Supplementary note: mutations in a nanobody modelled against a DRBM domain-containing protein from Aspergillus

The surface considered here is a mixed one. Short loops, rich in proline and small polar residues, lie beside the edge of a strand that carries greasy and aromatic side chains, and a few helix residues close off one side. It belongs to a DRBM domain-containing protein from Aspergillus, and the sequence shown may be only one domain of that protein. The binder is a nanobody, a single antibody domain that meets its target mainly through three loops, called CDR1, CDR2 and CDR3. Every structure and every binding outcome below is computed; none has been measured.

Target sequence: MAAAYSPQASKWQDKLNEYCTQAKIAPPVYNFFTDRRGGRTAWSTSVTIQSPTSLYPLKFNARYFYDGTNNAQEDAAEVALGKLPPLRQA

Starting binder sequence: QVQLQESGGGLVQAGGSLRLSCAASGRTFSNYAMGWFRQAPGKEREFVAAIDWFFGSTKYVDSVKGRFTISRDNSKNTVYLEMNSLKPEDTAVYYCGALLGLGGRITRPEDYDYWGQGTQVTVSS

The predicted pose of the binder on its target:
Amino acid sequence: MAAAYSPQASKWQDKLNEYCTQAKIAPPVYNFFTDRRGGRTAWSTSVTIQSPTSLYPLKFNARYFYDGTNNAQEDAAEVALGKLPPLRQA
Amino acid sequence: QVQLQESGGGLVQAGGSLRLSCAASGRTFSNYAMGWFRQAPGKEREFVAAIDWFFGSTKYVDSVKGRFTISRDNSKNTVYLEMNSLKPEDTAVYYCGALLGLGGRITRPEDYDYWGQGTQVTVSS
Repeated sequence: MAAAYSPQASKWQDKLNEYCTQAKIAPPVYNFFTDRRGGRTAWSTSVTIQSPTSLYPLKFNARYFYDGTNNAQEDAAEVALGKLPPLRQA
Repeated sequence: QVQLQESGGGLVQAGGSLRLSCAASGRTFSNYAMGWFRQAPGKEREFVAAIDWFFGSTKYVDSVKGRFTISRDNSKNTVYLEMNSLKPEDTAVYYCGALLGLGGRITRPEDYDYWGQGTQVTVSS
């Protein structure tokens, strides 16, 4: 089956990308960490948001290690959106 | 919508001290970066100090470093500017500004969303 119509979950990553676009700041950058147990690799990540309003990069960690990078990114994005300020209102 | 009210200005001799306050009302104060700016007659409004919302990190214009301290008290929705070792060149109307979001530069007055009415600080020789 060449067509992939079961897209990976990206709800929170898409929302975070849109947040950064609307805030007129750079897209999120993800840095990954691994943990190995029983020969399997588990992934976590820290998402970094650069803002001219903040003197330091804003870093948000995924809450768990996951079997794939996408689930780690989804978790980190959800954490970030839960802590970021609301966007300016029109 | 946020409303800002400055207070604490006045006349002081060189070497003296003042503490400015900026009380914020309206939406959640903790979501704003806060800044102090000043404007002398015939000059542009210039950056003095700012404090970000996320880390509470501070930035100052070089001419006030070591003399001025910005701080905030989120429980009182208030930002302060403690001004020590005042000089005649510090004479200006001081404005408190609030900046929502992550896209604005805290040193640029054009990027701020809300302003107070200003409070006069006059430092005599």

Residues are numbered sequentially along each chain as shown, not by an antibody scheme. On the target, the surface comprises the loop from Ser51 to Pro57, the strand residues Leu58 to Phe60, the loop residues Leu84 to Pro86 with Arg88, and Tyr19, Ala23, Lys24, Ile25 and Lys83 nearby. Each design is compared with the parent, meaning the best design so far. For the starting binder, the model does not settle on one placement against the target, so its contacts cannot be named with any confidence.

The first design combines G104N and D113T, both in CDR3 of the binder. Gly104 has no side chain and Asp113 carries a negative charge, but what either touches in the parent is unresolved. Binding verdict, G104N with D113T in the binder: predicted to be worse. The parent is kept. The new Asn104 and Thr113 have no dependable placement either, so the contacts offer no explanation, and the two mutations cannot be separated.

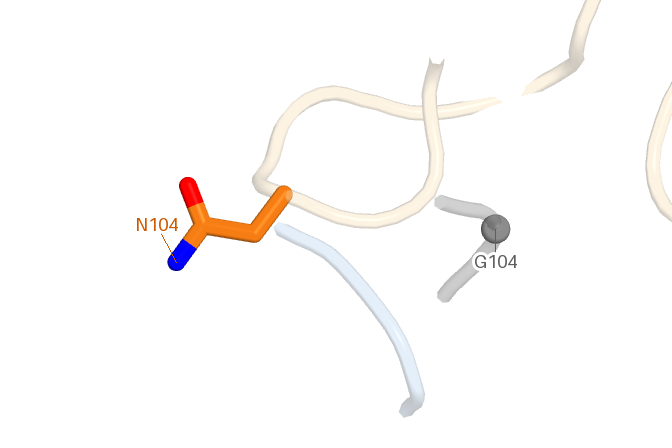
Close-up of G104N, with the old binder laid onto the new pose, the old side chain in gray and the new one in orange; no target residue (blue where shown) is close enough to be drawn. In every panel, a dashed line is a polar contact in that particular model; the text counts only contacts that most of the models share.

The next design pairs W53Y in CDR2 with I106N in CDR3. Trp53 is a large aromatic residue and Ile106 a greasy one, and the contacts of both are still undefined in the parent. The W53Y, I106N variant is predicted to bind less strongly, and the parent stays. No reliable contacts emerge for Tyr53 or Asn106. One possible reason is that asparagine is polar where isoleucine is greasy, but the design does not show which mutation is responsible.

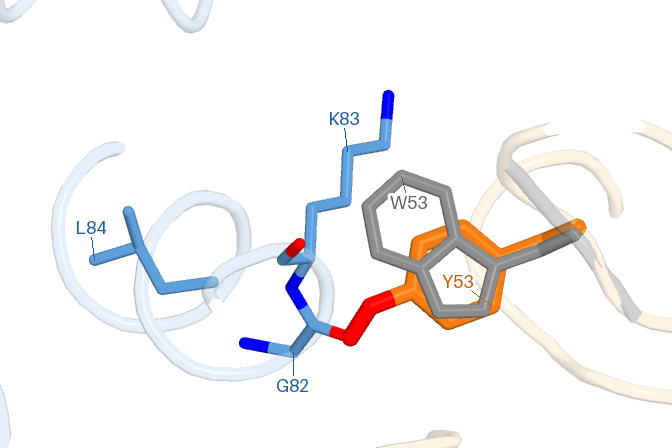
Close-up of W53Y, with the old binder laid onto the new pose and target residues Gly82, Lys83 and Leu84 drawn.

I106V is then tried alone. It exchanges one greasy CDR3 side chain for a slightly smaller one, and the parent gives no trustworthy contacts for Ile106. With I106V, the binder is predicted to hold the target less firmly than the parent does, so isoleucine is retained. Val106 has no settled contacts to compare. The result would fit a need for the fuller bulk of isoleucine, though this is an inference from size alone.

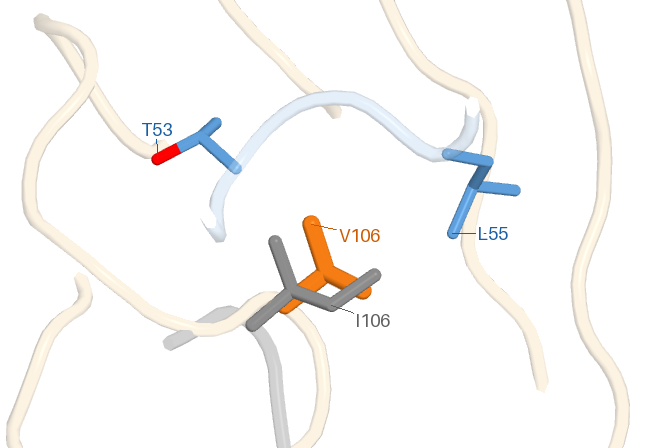
Close-up of I106V, with target residues Thr53 and Leu55 drawn.

Two neighbouring CDR3 glycines change together in the next design, G103S and G104L. Glycine gives a loop freedom to bend and takes up little room; the partners of Gly103 and Gly104 remain unknown. Binding verdict, G103S with G104L in the binder: worse than the parent, by prediction. Both glycines are retained. Ser103 and Leu104 have no confident contacts, and added bulk or lost flexibility could each be involved.

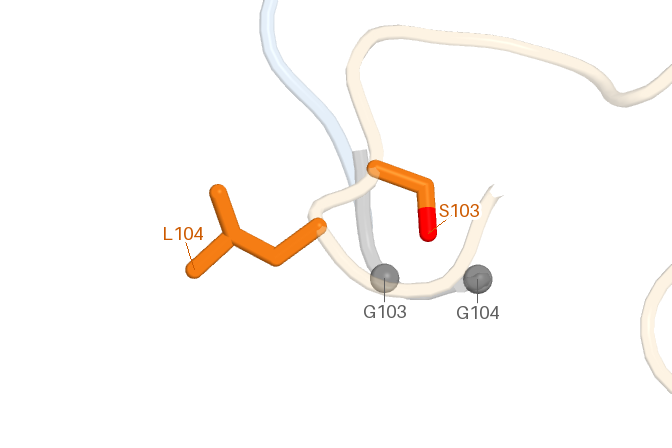
Close-up of G103S and G104L, with the old binder laid onto the new pose; no target residue is close enough to be drawn.

In CDR2, S57T and T58S are made together. They trade serine for threonine at one position and threonine for serine at the next, so both side chains keep a hydroxyl group. Neither old residue has a defined contact. The S57T, T58S variant is predicted to bind about as strongly as the parent, which is not replaced. The new residues are equally unresolved, and the small chemical change is in keeping with the small effect.

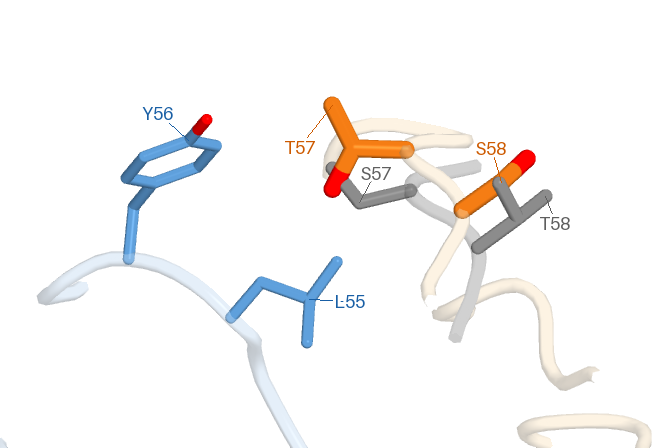
Close-up of S57T and T58S, with target residues Leu55 and Tyr56 drawn.

T58W in CDR2 and G101Q in CDR3 follow. Both put a much larger side chain where a small one stood, and the contacts of Thr58 and Gly101 are not known in the parent. With T58W and G101Q, the binder is expected to hold the target less firmly, and the parent is unchanged. Trp58 and Gln101 have no reliable placement. Crowding is a plausible reason, but the contacts cannot confirm it or assign it to one position.

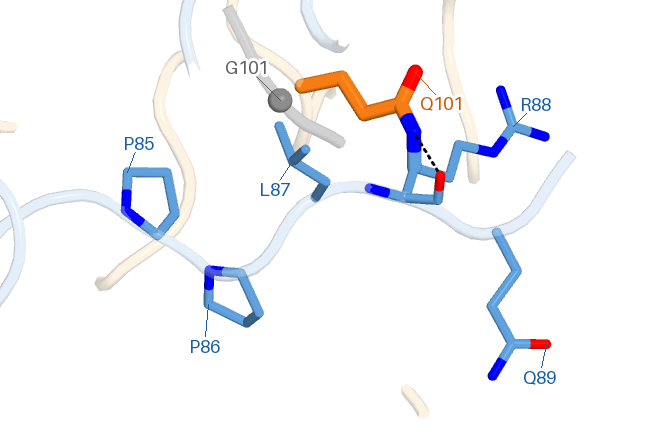
Close-up of G101Q, with target residues Pro85, Pro86, Leu87, Arg88 and Gln89 drawn.

A33S is a single mutation in CDR1. It adds one hydroxyl group to a small side chain, and no confident contact is known for Ala33. Binding verdict, A33S in the binder: predicted to be improved. Ser33 is carried forward in the new parent. It comes only lightly against the target's Thr53. Its hydroxyl may suit this polar neighbour, although so slight a contact explains little by itself.

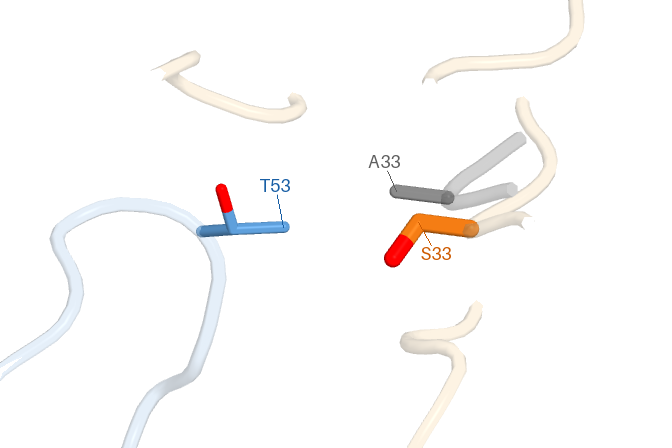
Close-up of A33S, with target residue Thr53 drawn.

The parent's contacts can now be described. N31H in CDR1 and G103A in CDR3 are made together. Asn31 lies against the target's Pro85, while Gly103 has only light contact with Ala23, Ile25, Pro52 and Thr53. The N31H, G103A variant is predicted to bind more strongly than the parent, and both mutations are carried forward. His31 rests on Pro85 and Pro86, and the backbone of Ala103 hydrogen-bonds to Thr53. Nearby, Leu102 gains a backbone-to-backbone hydrogen bond with Thr53. The flat histidine ring may suit the proline surface, but the gain belongs to the pair.

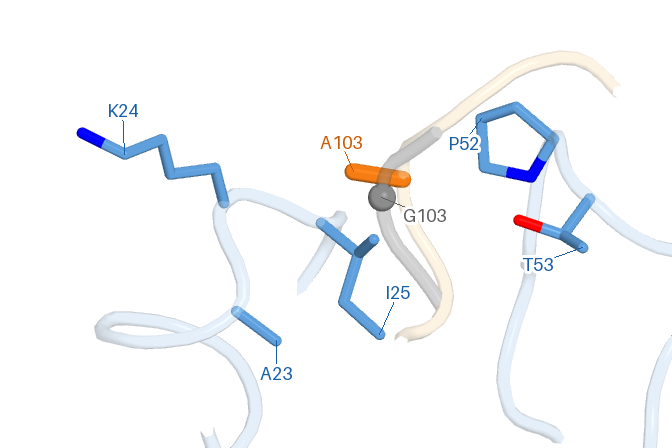
Close-up of G103A, with target residues Ala23, Lys24, Ile25, Pro52 and Thr53 drawn.

Three mutations come next: H31F in CDR1, with G101T and A103M in CDR3. In the parent, His31 covers Pro85 and Pro86, and the backbones of Gly101 and Ala103 each hydrogen-bond to Thr53. With H31F, G101T and A103M, the binder is predicted to hold the target less firmly, so none is kept. Phe31 covers Leu84 as well as the two prolines, and Thr101 retains its backbone bond. Met103 instead lies on Lys24 and loses its bond to Thr53, while the backbone bond from Leu100 to Arg88 also disappears. The lost hydrogen bonds may outweigh the added greasy contact, but the three mutations are not separated.

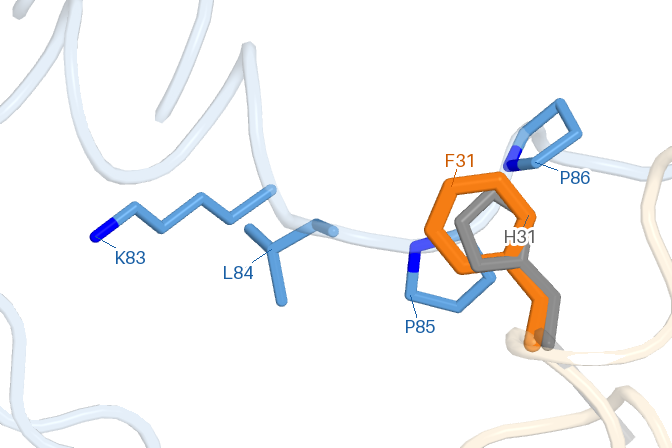
Close-up of H31F, with target residues Lys83, Leu84, Pro85 and Pro86 drawn.

D52N tests a single CDR2 position. Asp52 hydrogen-bonds to the target's Ser54, and the mutation removes its negative charge while leaving a side chain of similar size. Binding verdict, D52N in the binder: much worse, by prediction. Aspartate stays. With Asn52 the model no longer finds a dependable placement, so no new contacts can be listed. Since asparagine can also form hydrogen bonds, the lost charge is the likelier reason.

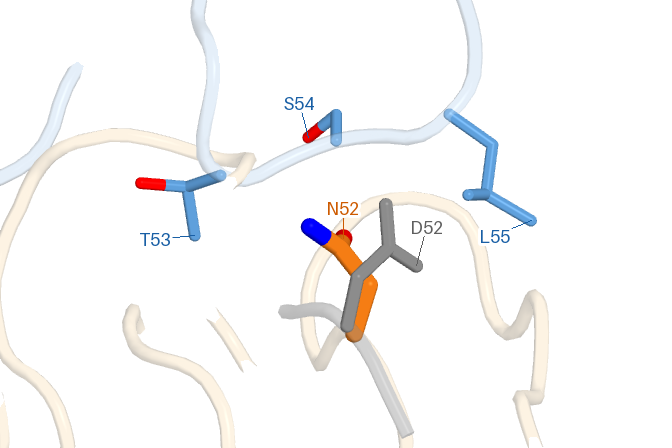
Close-up of D52N, with the variant laid onto the earlier design's pose and target residues Thr53, Ser54 and Leu55 drawn.

F55Y in CDR2 and L100Y in CDR3 are made together. Phe55 packs against Ser54, Tyr56, Pro57 and Leu58 of the target, whereas Leu100 reaches Arg88 through a backbone hydrogen bond. The F55Y, L100Y variant is predicted to bind more strongly than the parent, and both tyrosines are carried forward. Tyr55 keeps its packing on Tyr56, Pro57 and Leu58, and its side chain hydrogen-bonds to the backbone of Pro57 and Lys59. Tyr100 packs on Pro85 and Arg88, with a side-chain bond to the backbone of Pro86. The binder's Ser57 and Lys59 also settle on Tyr56 and Leu55, although Asp52 loses its bond to Ser54. Tyrosine's mix of aromatic ring and hydroxyl group is a reasonable explanation, shared between the two positions.

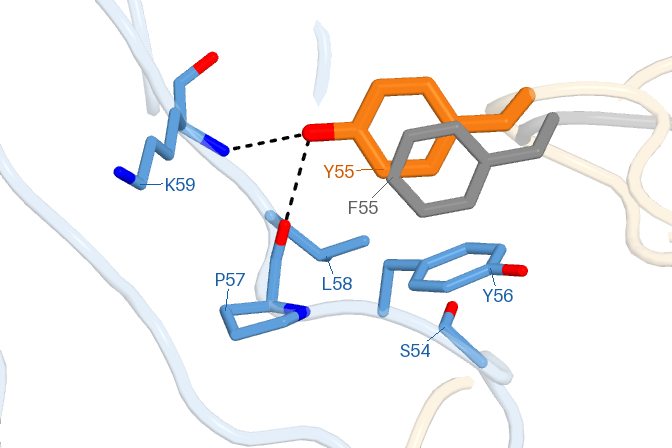
Close-up of F55Y, with target residues Ser54, Tyr56, Pro57, Leu58 and Lys59 drawn.

T58S is now tested alone in CDR2. Thr58 makes only marginal contact with the target's Leu55. With T58S, the binder is predicted to hold the target about as firmly as before, and the parent keeps its threonine. Ser58 has the same marginal contact, so the loss of one methyl group appears to matter little here.

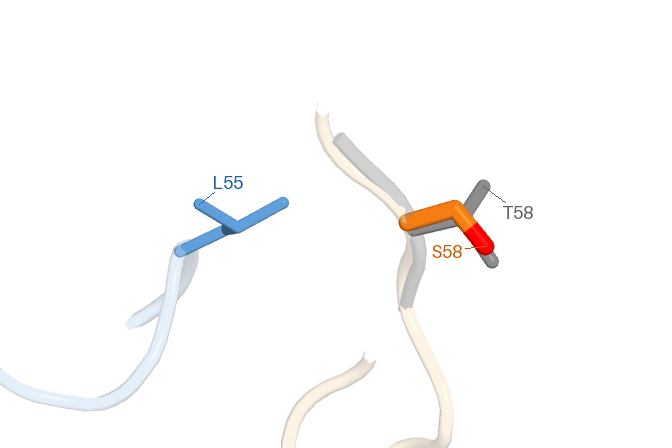
Close-up of T58S, with target residue Leu55 drawn.

K59H in CDR2 is joined by G104E in CDR3. Lys59 packs on Leu55, and Gly104 bonds to Thr53 through its backbone, including a backbone-to-backbone hydrogen bond. Binding verdict, K59H with G104E in the binder: predicted to be much worse. Both are dropped. Neither His59 nor Glu104 has a trustworthy placement. A large charged side chain in place of glycine may disturb the contact with Thr53, but K59H could contribute too.

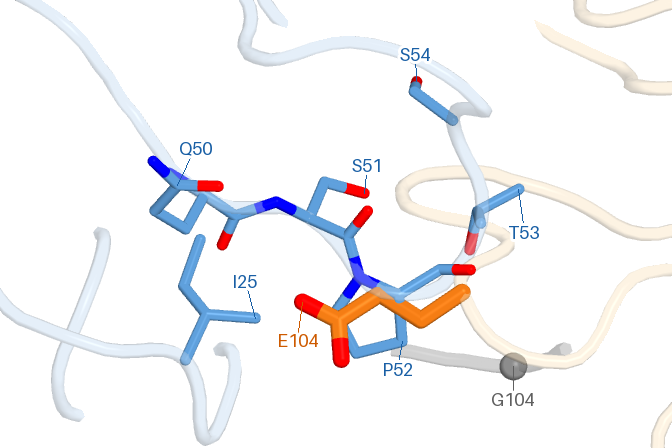
Close-up of G104E, with the variant laid onto the earlier design's pose and target residues Ile25, Gln50, Ser51, Pro52, Thr53 and Ser54 drawn.

The following design joins Y55H and S57A in CDR2 with D113G in CDR3. Tyr55 packs on Tyr56, Pro57 and Leu58 and bonds to the backbone of Pro57 and Lys59. Ser57 packs on Leu55 and Tyr56, and Asp113 forms a salt bridge with the target's Arg88. The Y55H, S57A, D113G variant is predicted to bind more strongly, and all three mutations enter the parent. His55 keeps its packing on Tyr56 and its side-chain bond to the backbone of Pro57; Ala57 packs as serine did. Gly113 has no lasting contact, so the salt bridge is gone. Asp52 now hydrogen-bonds to the backbone of Leu55, which may offset part of that loss, but the contacts do not fully explain the gain.

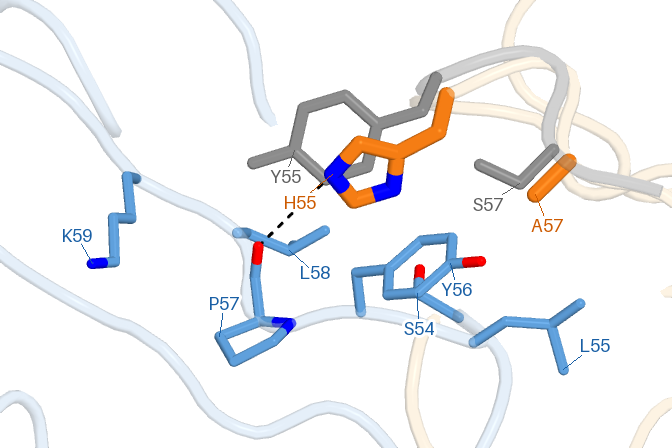
Close-up of Y55H and S57A, with target residues Ser54, Leu55, Tyr56, Pro57, Leu58 and Lys59 drawn.

Y100A and A103R both alter CDR3. Tyr100 packs on Pro85, Pro86 and Arg88 and hydrogen-bonds to the backbone of Pro86, while the backbone of Ala103 bonds to Thr53. With Y100A and A103R, the binder is expected to hold the target less firmly, and the parent remains. Ala100 has no lasting contact. Arg103 packs on Lys24 and bonds to its backbone, but gives up the bond to Thr53. Ser33 gains a bond to the backbone of Thr53 and Leu99 packs on that residue, while Gly101 and Leu102 lose backbone bonds to it and Leu102 leaves Leu58. The missing tyrosine ring is a likely part of the reason, though A103R cannot be excluded.

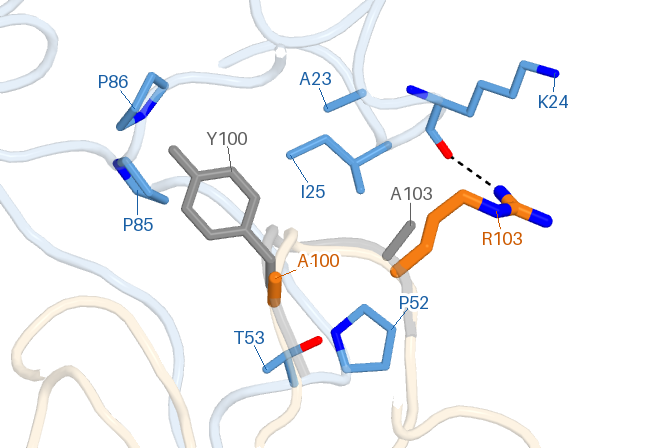
Close-up of A103R and Y100A, with target residues Ala23, Lys24, Ile25, Pro52, Thr53, Pro85 and Pro86 drawn.

G101P and A103M are also a CDR3 pair. In the parent, the backbones of Gly101 and Ala103 both hydrogen-bond to Thr53. Binding verdict, G101P with A103M in the binder: much worse than the parent, by prediction. Neither is adopted. Pro101 packs on Pro85 but loses the bond to Thr53, whereas Met103 keeps its own. Ser33 and Leu99 gain contacts with Thr53, yet Trp53 leaves Leu84, Tyr100 leaves Pro85, and Leu102 loses its backbone bond to Ser51. Proline is far more rigid than glycine, which may reshape the loop, but the effect is that of the pair.

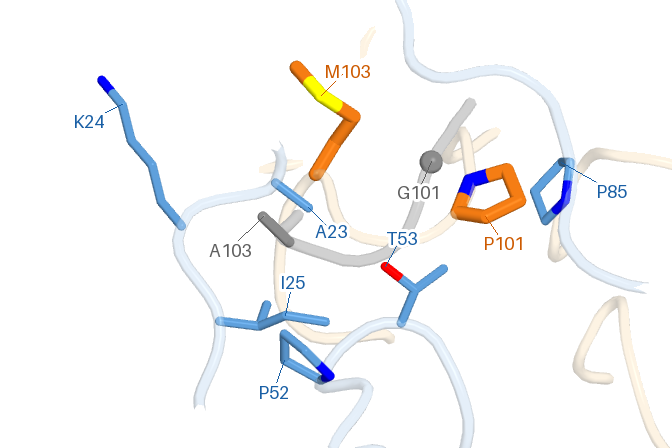
Close-up of A103M and G101P, with target residues Ala23, Lys24, Ile25, Pro52, Thr53 and Pro85 drawn.

The best design overall is therefore the one that carries N31H, A33S, F55H (reached through tyrosine), S57A, L100Y, G103A and D113G. It is predicted to bind far more strongly than the starting binder, and its modelled placement is confident.

Best binder sequence: QVQLQESGGGLVQAGGSLRLSCAASGRTFSHYSMGWFRQAPGKEREFVAAIDWFHGATKYVDSVKGRFTISRDNSKNTVYLEMNSLKPEDTAVYYCGALYGLAGRITRPEDYGYWGQGTQVTVSS

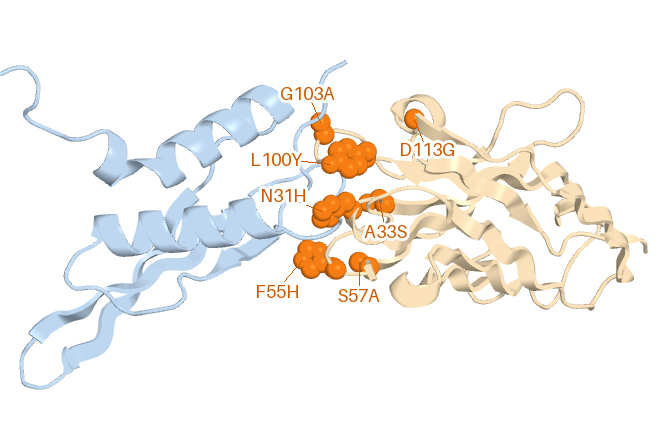
The whole complex of the best design, with the target in pale blue, the binder in pale orange and the side chains that differ from the start shown as orange spheres.

Taken together, the predictions favor a binder whose CDR3 lies close along the target's Thr53. Binder residues 101 to 104 all reach Thr53 through their backbones, and Leu102 also packs on a greasy area formed by Tyr19, Ile25, Leu58 and Pro85. Small residues look safest around it. Every replacement of Gly104 or Gly101 occurs in a design predicted to be weaker, though always with another mutation. At position 103, alanine is part of a predicted improvement, while serine, methionine and arginine appear only in combinations predicted to be weaker. Isoleucine is favored at 106, where valine alone is predicted to be worse; in the best design it packs on Thr53 and Leu55.

Beside the prolines at 85 and 86, the predictions favor aromatic side chains with some polar character: histidine at 31 and tyrosine at 100. Both arrive alongside other mutations, so their separate shares are uncertain. Trp53 packs on Leu84 and Pro85, and its one replacement, made together with I106N, is predicted to be weaker. In CDR2, the clearest requirement is a negative charge at 52, next to Ser54 and Leu55. Position 55 accepts an aromatic ring with a polar group, as tyrosine or histidine, near Tyr56 and Pro57. Lys59 is best left in place, with the caution that its only test also changed Gly104. Position 58 tolerates serine or threonine, and a small side chain serves at 57.

What the predictions advise against is bulk or rigidity in the CDR3 stretch along Thr53, and loss of the charge at 52. They also caution against judging a mutation by one contact: the design that gives up the salt bridge to Arg88 is still predicted to be the stronger one.